The binder covered a patch of a DUF3630 family protein from Pedobacter where short helices, strands and loops brought a greasy surface together with several charged side chains. It was a 90-residue minibinder, and it met this patch with its second and third helices.

Target sequence: MAIYFKNEIPVVTIIHQIEKFLGESGFKSVLDYKEITLYVYDTADKAVLSIRFWLEGVEYKKLYADTAPEIDKLYNDIEHIILEY

Starting binder: NAVERFLRAIKNLPPEDRREAEIYQLFFERVANQVRKKAKAGGLTKKDRREAKRAVRFLKEHLETIFREKGYSHLLKDVEALFSGFLNSN

Folding the sequences together gives this model.
């Protein structure tokens, strides 16, 4: 899924906001600097979401088709964060 | 090279500030590599080059703003050096 920013925004600020939100929500995340991709892990340390950052937007997807409802909610919450920019 | 010099210049920044500067540098390298790859394939247009320069100028200006705001004005010459080869090319 590709999401484009509404305005010219410092993409690094969005990365920080998402990382902060994930920490407050109790989800572990790791930024891969090589691909500028944030991987989100569930409580079993399984990577469940990936968020690849570009200057003009993000490529954002679930890593598994059948995710728990809490991961589906997290997916939607992150989308709303991105769309506010 | 300019990237290596830039990474050395920011080496001793507080970790969060260094991380942020490194992310701007990584986005720059991504744009520069995309342009280089498309040029080798023979498909690089004037529009492509103009859009890439706009994107790189955006990165430079935001990093400069952050360094000014955080009191790192002594590093602005290193930001200029990082981006100048790409921005001044034709």
């Amino acid at each position: 899924m590709a999401i484009y920013f509404k305005n010219e925004i410092p993409v690094v600020t969005i990365i920080h906001q998402i990382e902060k939100f994930l920490g407050e929500s109790g989800f572990k995340s790791v930024l891969d600097y090589k691909e500028i991709t944030l991987y989100v892990y569930d409580t079993a340390d399984k990577a469940v979401l990936s968020i690849r950052f570009w200057l003009e937007g993000v490529e954002y997807k679930k890593l598994y088709a059948d995710t728990a409802p809490e991961i589906d909610k997290l997916y939607n919450d992150i989308e709303h964060i991105i769309l506010e920019y | 090279n300019a990237v290596e010099r830039f990474l050395r210049a920011i080496k001793n920044l507080p970790p969060e500030d260094r991380r942020e500067a490194e992310i701007y540098q990584l986005f720059f390298e991504r744009v520069a590599n995309q342009v280089r790859k498309k040029a080798k394939a023979g498909g690089l247009t004037k529009k492509d080059r103009r859009e890439a320069k706009r994107a790189v100028r955006f990165l430079k200006e935001h990093l400069e703003t952050i360094f000014r705001e955080k009191g790192y004005s002594h590093l602005l010459k290193d930001v200029e050096a990082l981006f100048s080869g790409f921005l001044n090319s034709n």

All structures and binding effects here were computed, with no experimental measurements behind them. Each variant was built from, and compared with, the best design up to that point, called the reference.

## Variant 1: E20D and H62Q

In the starting binder, E20 on helix 2 lay against the target's V12, and H62 on helix 3 against its P10. Changing both brought a large predicted gain, and this became the reference. D20 and Q62 kept those contacts, and D20 added a hydrogen bond to the target's H16. The shorter acid may have been better placed to reach the histidine, though this pair could not assign the credit.

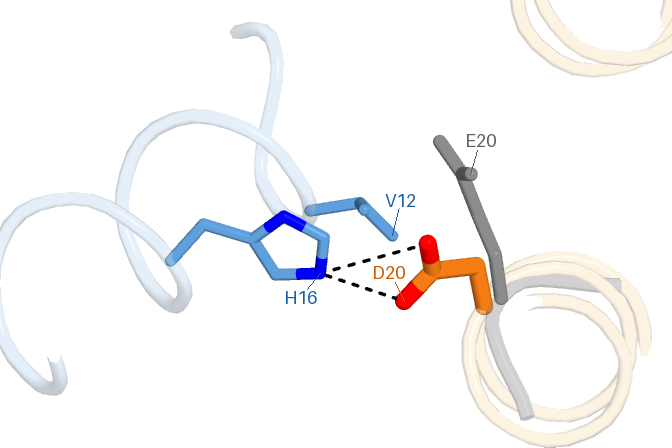
E20D beside target V12 and H16, with the old side chain gray, the new one orange and the target's residues blue. Dashes in these pictures mark polar contacts in a single prediction; a bond that most other predictions lack is treated as absent in the text.

## Variant 2: D20R

Arginine replaced the binder aspartate that touched the target's V12 and H16. The modelled interface deteriorated sharply, and no reliable binding arrangement emerged. A long, positive side chain probably suited neither the available space nor the histidine.

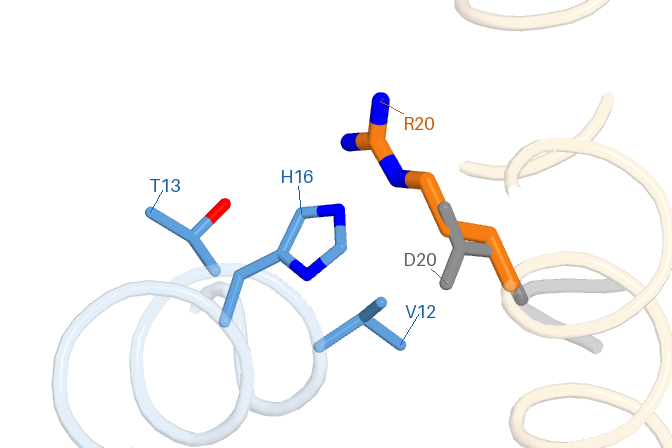
D20R with target V12, T13 and H16.

## Variant 3: R19N

The binder's R19, on helix 2, formed a salt bridge with the target's E19, hydrogen-bonded to H16 and leaned on Y33. Asparagine there caused a large predicted loss. Only the Y33 contact survived, presumably because asparagine was too short for the polar partners and had no charge to offer the glutamate.

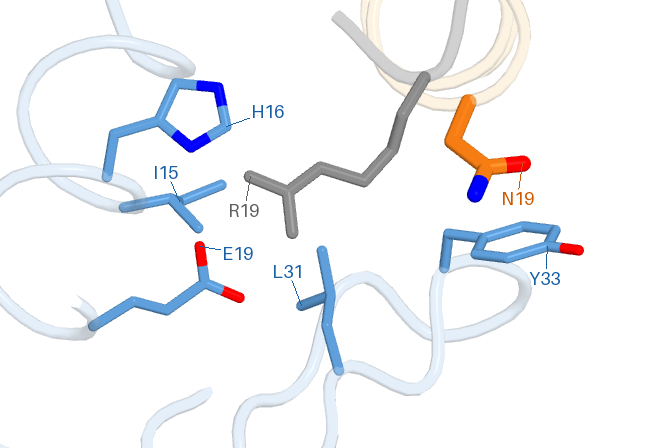
R19N with target I15, H16, E19, L31 and Y33.

## Variant 4: I23L and F58G

Binder I23, on helix 2, sat against the target's V12 and L31, while F58, on helix 3, covered its E8 and I9. The double change underperformed in silico. L23 kept the same partners, but G58 made no lasting contact. Binder F27 picked up target I15, and R19 lost its bond to H16. Removing the ring and putting a flexible glycine in a helix seemed the likelier cost, though the changes were not separated here.

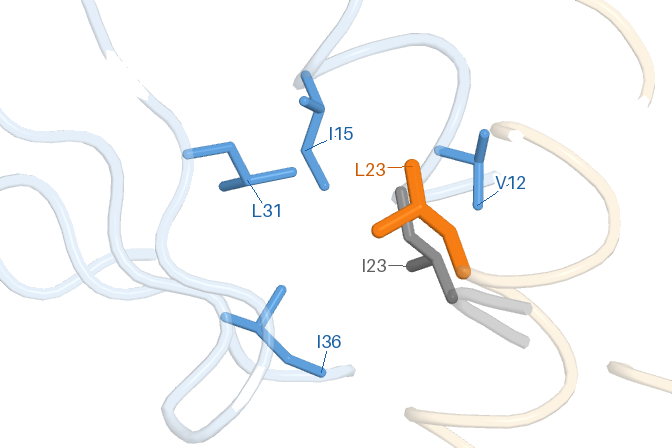
I23L with target V12, I15, L31 and I36.

## Variant 5: F27Q

F27, on the binder's helix 2, touched a broad hydrophobic area of the target: V11, I36, F53, W54 and L55. With glutamine, the modelled interface improved, and the change was carried forward. Q27 reached only V11 and L55, while binder F58 gained target P10. The contacts did not readily explain this result, although a slimmer side chain may have let the helices settle better.

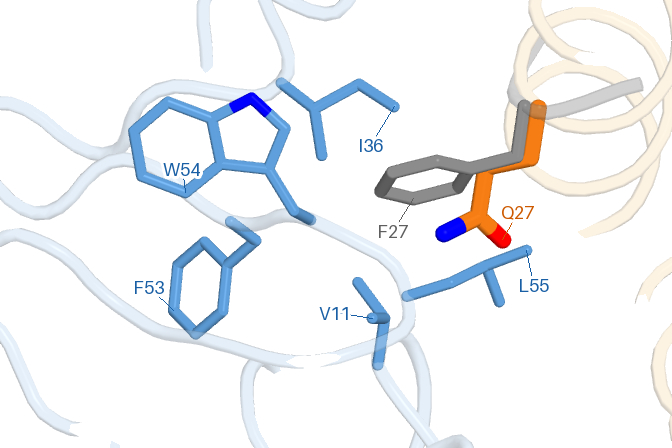
F27Q with target V11, I36, F53, W54 and L55.

## Variant 6: R19N with Q27 present

In the new reference, binder R19 still bonded to the target's E19 and H16, and now rested against L31. Asparagine gave a predicted loss, milder than before. N19 touched only Y33, and binder I23 slipped off target L31. The missing salt bridge was again a plausible cause.

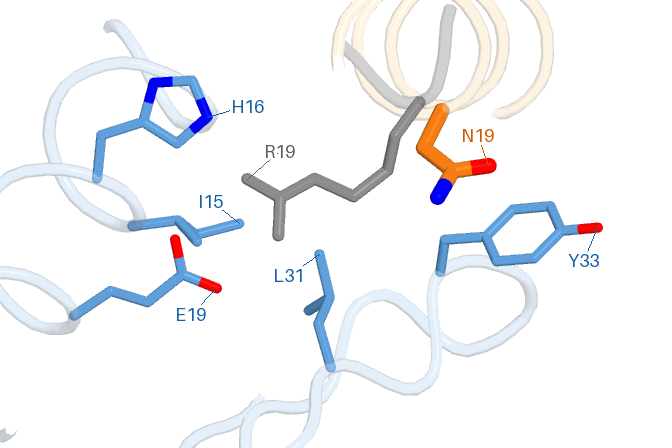
R19N among target I15, H16, E19, L31 and Y33.

## Variant 7: D20E

This change restored the original glutamate where binder D20 contacted the target's V12 and hydrogen-bonded to H16. It underperformed badly in silico, with no dependable placement on the target. Since the charge was unchanged, side-chain length probably mattered. The starting design had accommodated glutamate, so the severity apparently depended on the surrounding residues.

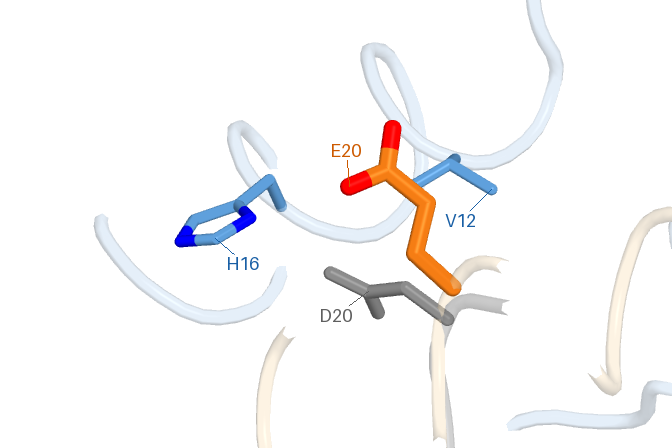
D20E with target V12 and H16.

## Variant 8: I23A

Binder I23, by now nestled among the target's V12, L31 and I36, was trimmed to alanine. A large predicted loss followed, and the binder's position became uncertain. A lone methyl group probably left this hydrophobic hollow unfilled.

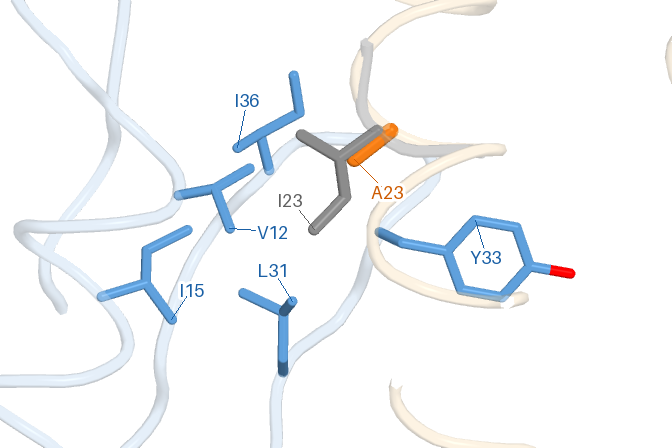
I23A, laid onto the earlier design's pose, with target V12, I15, L31, Y33 and I36.

## Variant 9: I23A and L59S

The same trimming of I23 was paired with serine at binder L59, a helix 3 residue that touched the target's L55. The modelled interface deteriorated severely and could not be placed with confidence. Because I23A had done as much alone, this said little about serine.

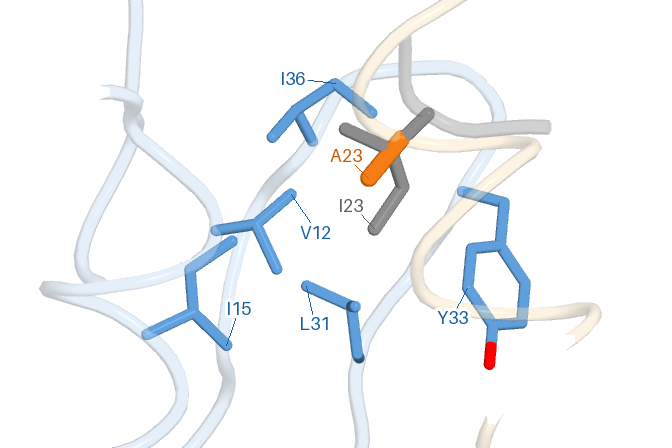
I23A with target V12, I15, L31, Y33 and I36.

## Variant 10: I23R and A55K

Positive side chains replaced binder I23, in the hollow of target V12, L31 and I36, and binder A55, on helix 3 against target E8. The predicted loss was large, leaving no trustworthy complex. Lysine might have complemented E8, but burying arginine among hydrophobic residues was probably costly. Neither change was tested alone.

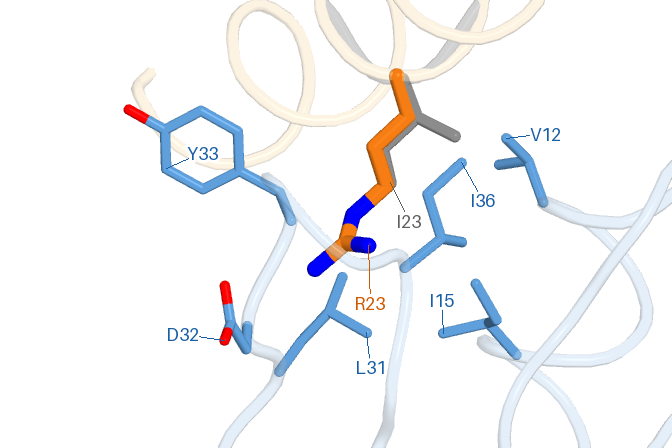
I23R, laid onto the earlier design's pose, with target V12, I15, L31, D32, Y33 and I36.

## Variant 11: E16A and F58M

Binder E16, on helix 2, only grazed the target's H16, whereas F58 spread across its E8, I9, P10 and L55. This pair underperformed in silico. A16 had no stable contact, and M58 retained just E8 and L55. Binder Q62 gained hydrogen bonds to the backbone of target I9 and V11, and I23 reached I15, but R19 lost H16 and Q27 lost V11 and L55. Methionine may have covered the loop less well than a flat ring, though E16A could have contributed.

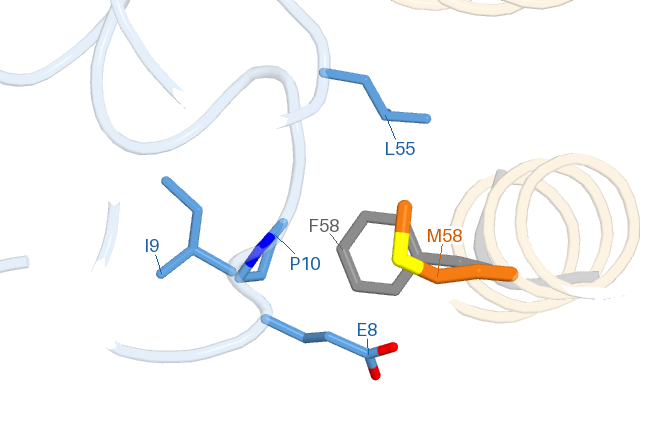
F58M with target E8, I9, P10 and L55.

## Variant 12: E22Q

E22, on the binder's helix 2, just brushed the target's Y33. Swapping it for glutamine left the modelled interface about as good, and the reference stayed. Q22 remained marginal, and binder Q27 lost target L55. The charge at this edge position seemed unimportant.

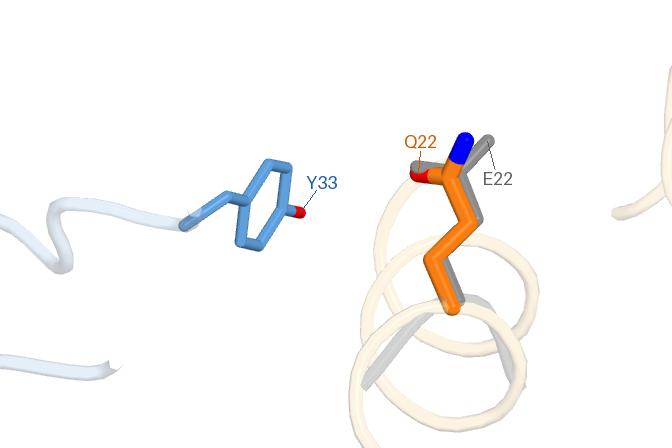
E22Q with target Y33.

## Variant 13: R19K and A55F

Lysine replaced binder R19, the partner of target H16, E19 and L31, and phenylalanine replaced A55 beside target E8. The modelled interface deteriorated. K19 touched only Y33, forming no salt bridge despite its charge, while F55 reached the target's N7, E8 and L55.

Binder Y24 gained hydrogen bonds to the backbone of target V11 and V12, and R30 gained L55, but I23 lost L31, Q27 lost V11 and L59 lost L55. Either lysine's shorter reach or the new ring's bulk could have been responsible.

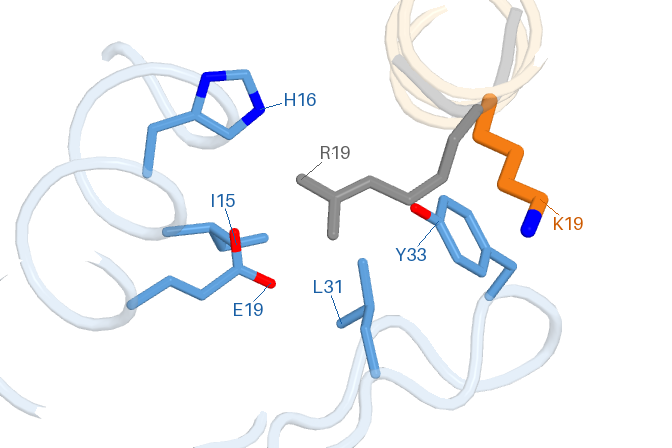
R19K with target I15, H16, E19, L31 and Y33.

## Variant 14: E22D

Binder E22, at the fringe of target Y33, was shortened to aspartate. There was no clear predicted gain or loss, so the change was not kept. D22 made the same glancing contact, suggesting that length mattered as little as charge here.

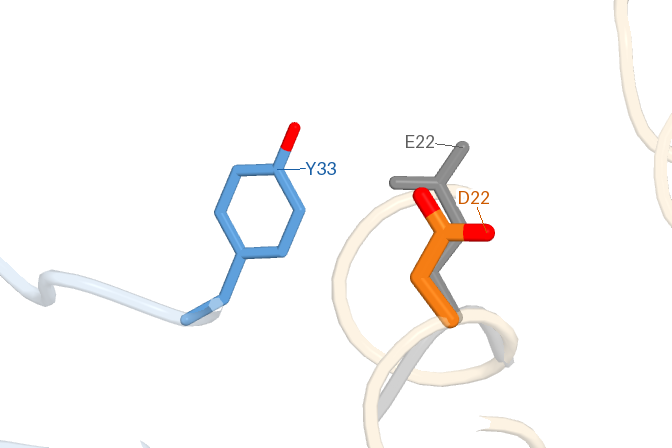
E22D with target Y33.

## Variant 15: R19N and Y24R

Asparagine again replaced binder R19, partner of target H16, E19 and L31, while arginine replaced Y24, a helix 2 residue lying on target V12. The pair underperformed heavily in silico and yielded no convincing binding geometry. R19N alone had cost less in this reference, so Y24R likely added harm, perhaps by trading an aromatic cover over valine for a charge.

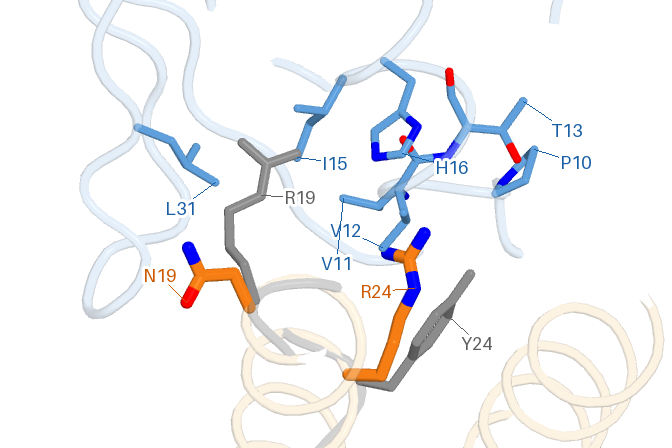
R19N and Y24R, laid onto the earlier design's pose, with target P10, V11, V12, T13, I15, H16 and L31.

## Variant 16: L59F

Binder L59, which met the target's L55, was enlarged to phenylalanine. The result was a predicted loss. F59 still touched L55, binder E22 settled against target Y33, and Y24 hydrogen-bonded to the backbone of V11 and V12, while Q27 lost V11. The ring may have nudged the binder out of its preferred seat, but the contacts gave no clear explanation.

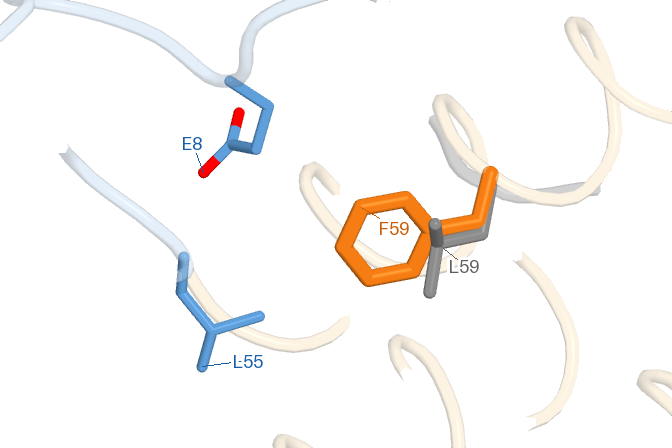
L59F with target E8 and L55.

## Variant 17: R19E and F58Y

This variant reversed the charge of binder R19, which contacted target H16, E19 and L31, and added a hydroxyl to F58, over target E8, I9, P10 and L55. The modelled interface deteriorated greatly. The new glutamate touched only target Y33, and Y58 lost P10. Binder I23 gained Y33, and Q27 lost L55. Turning a salt bridge into opposing acids was the likeliest cause, although tyrosine's share was unknown.

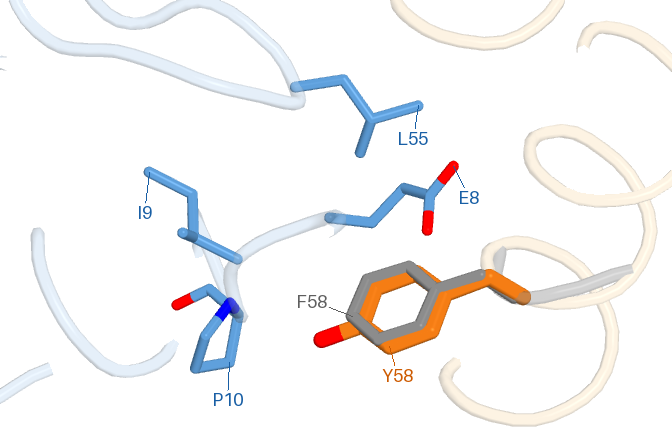
F58Y with target E8, I9, P10 and L55.

## Variant 18: I23L

Leucine, this time alone, replaced binder I23 among the target's V12, L31 and I36. It outperformed the reference in silico and took its place. L23 touched V12 and L31 but not I36, while binder R19 lost its bond to H16 and Q27 lost L55.

Those contacts did not account for the gain. Leucine's different branching or greater helix preference may have helped. The result also pointed to F58G as the problem in variant 4, though that variant still carried F27.

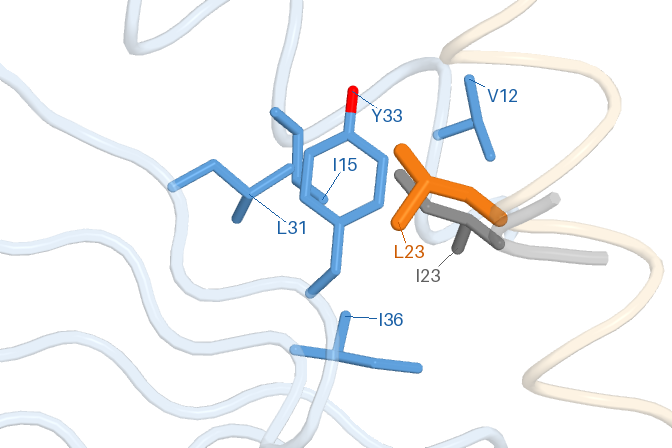
I23L with target V12, I15, L31, Y33 and I36.

## Variant 19: R30V

R30, on the binder's helix 2, hydrogen-bonded to the backbone of target E35 and F53 and lay against I36, close to the like-charged R52. Valine produced a large predicted loss, with no credible bound arrangement. It could neither reach nor bond to that backbone, which probably outweighed any relief from repulsion.

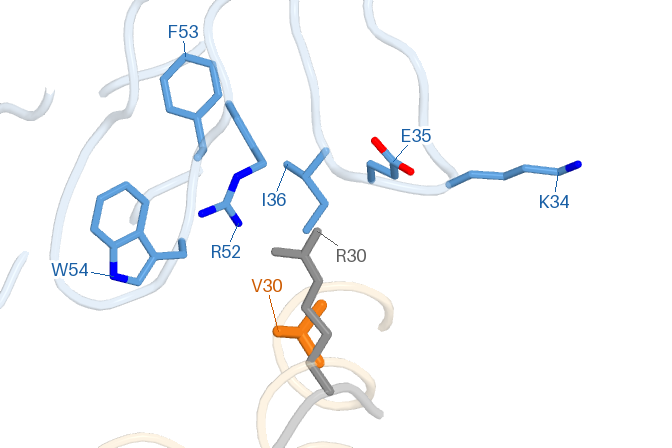
R30V with target K34, E35, I36, R52, F53 and W54.

The best design overall was variant 18, carrying E20D, I23L, F27Q and H62Q. It far outperformed the start in silico, and its interface was predicted with confidence.

Final binder: NAVERFLRAIKNLPPEDRRDAELYQLQFERVANQVRKKAKAGGLTKKDRREAKRAVRFLKEQLETIFREKGYSHLLKDVEALFSGFLNSN

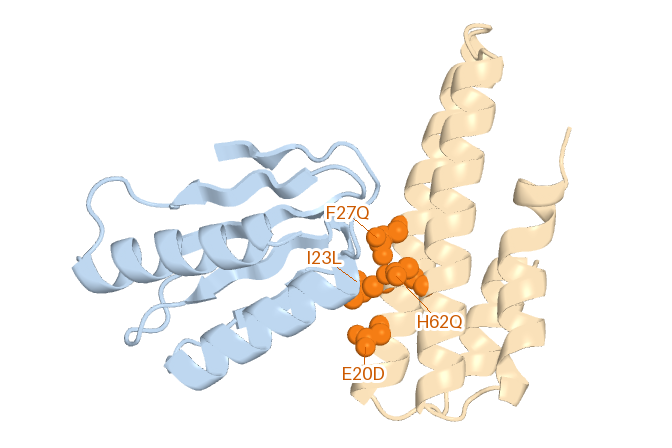
The final complex, with the target pale blue, the binder pale orange and the side chains that differ from the start as orange spheres.

On binder helix 2, the predictions favored a leucine-sized hydrophobe at 23 against target V12 and L31, and a short acid at 20 beside target H16. They favored arginine at 19, salt-bridged to target E19, and at 30, reaching the backbone of target E35 and F53. Glutamine did better than phenylalanine at 27, tyrosine seemed worth keeping at 24, and 22 tolerated conservative changes.

On helix 3, they favored leucine at 59 against target L55 and, on evidence from paired changes only, phenylalanine at 58 over the target's E8 to P10 loop. Binder R54, salt-bridged to target E8, was never varied, and Q62 was never tested alone.

The predictions argued against lengthening 20, shrinking or charging 23, replacing the arginines at 19 and 30, and enlarging 59. Extra contacts alone were a poor guide, since several variants gained hydrogen bonds and still underperformed in silico.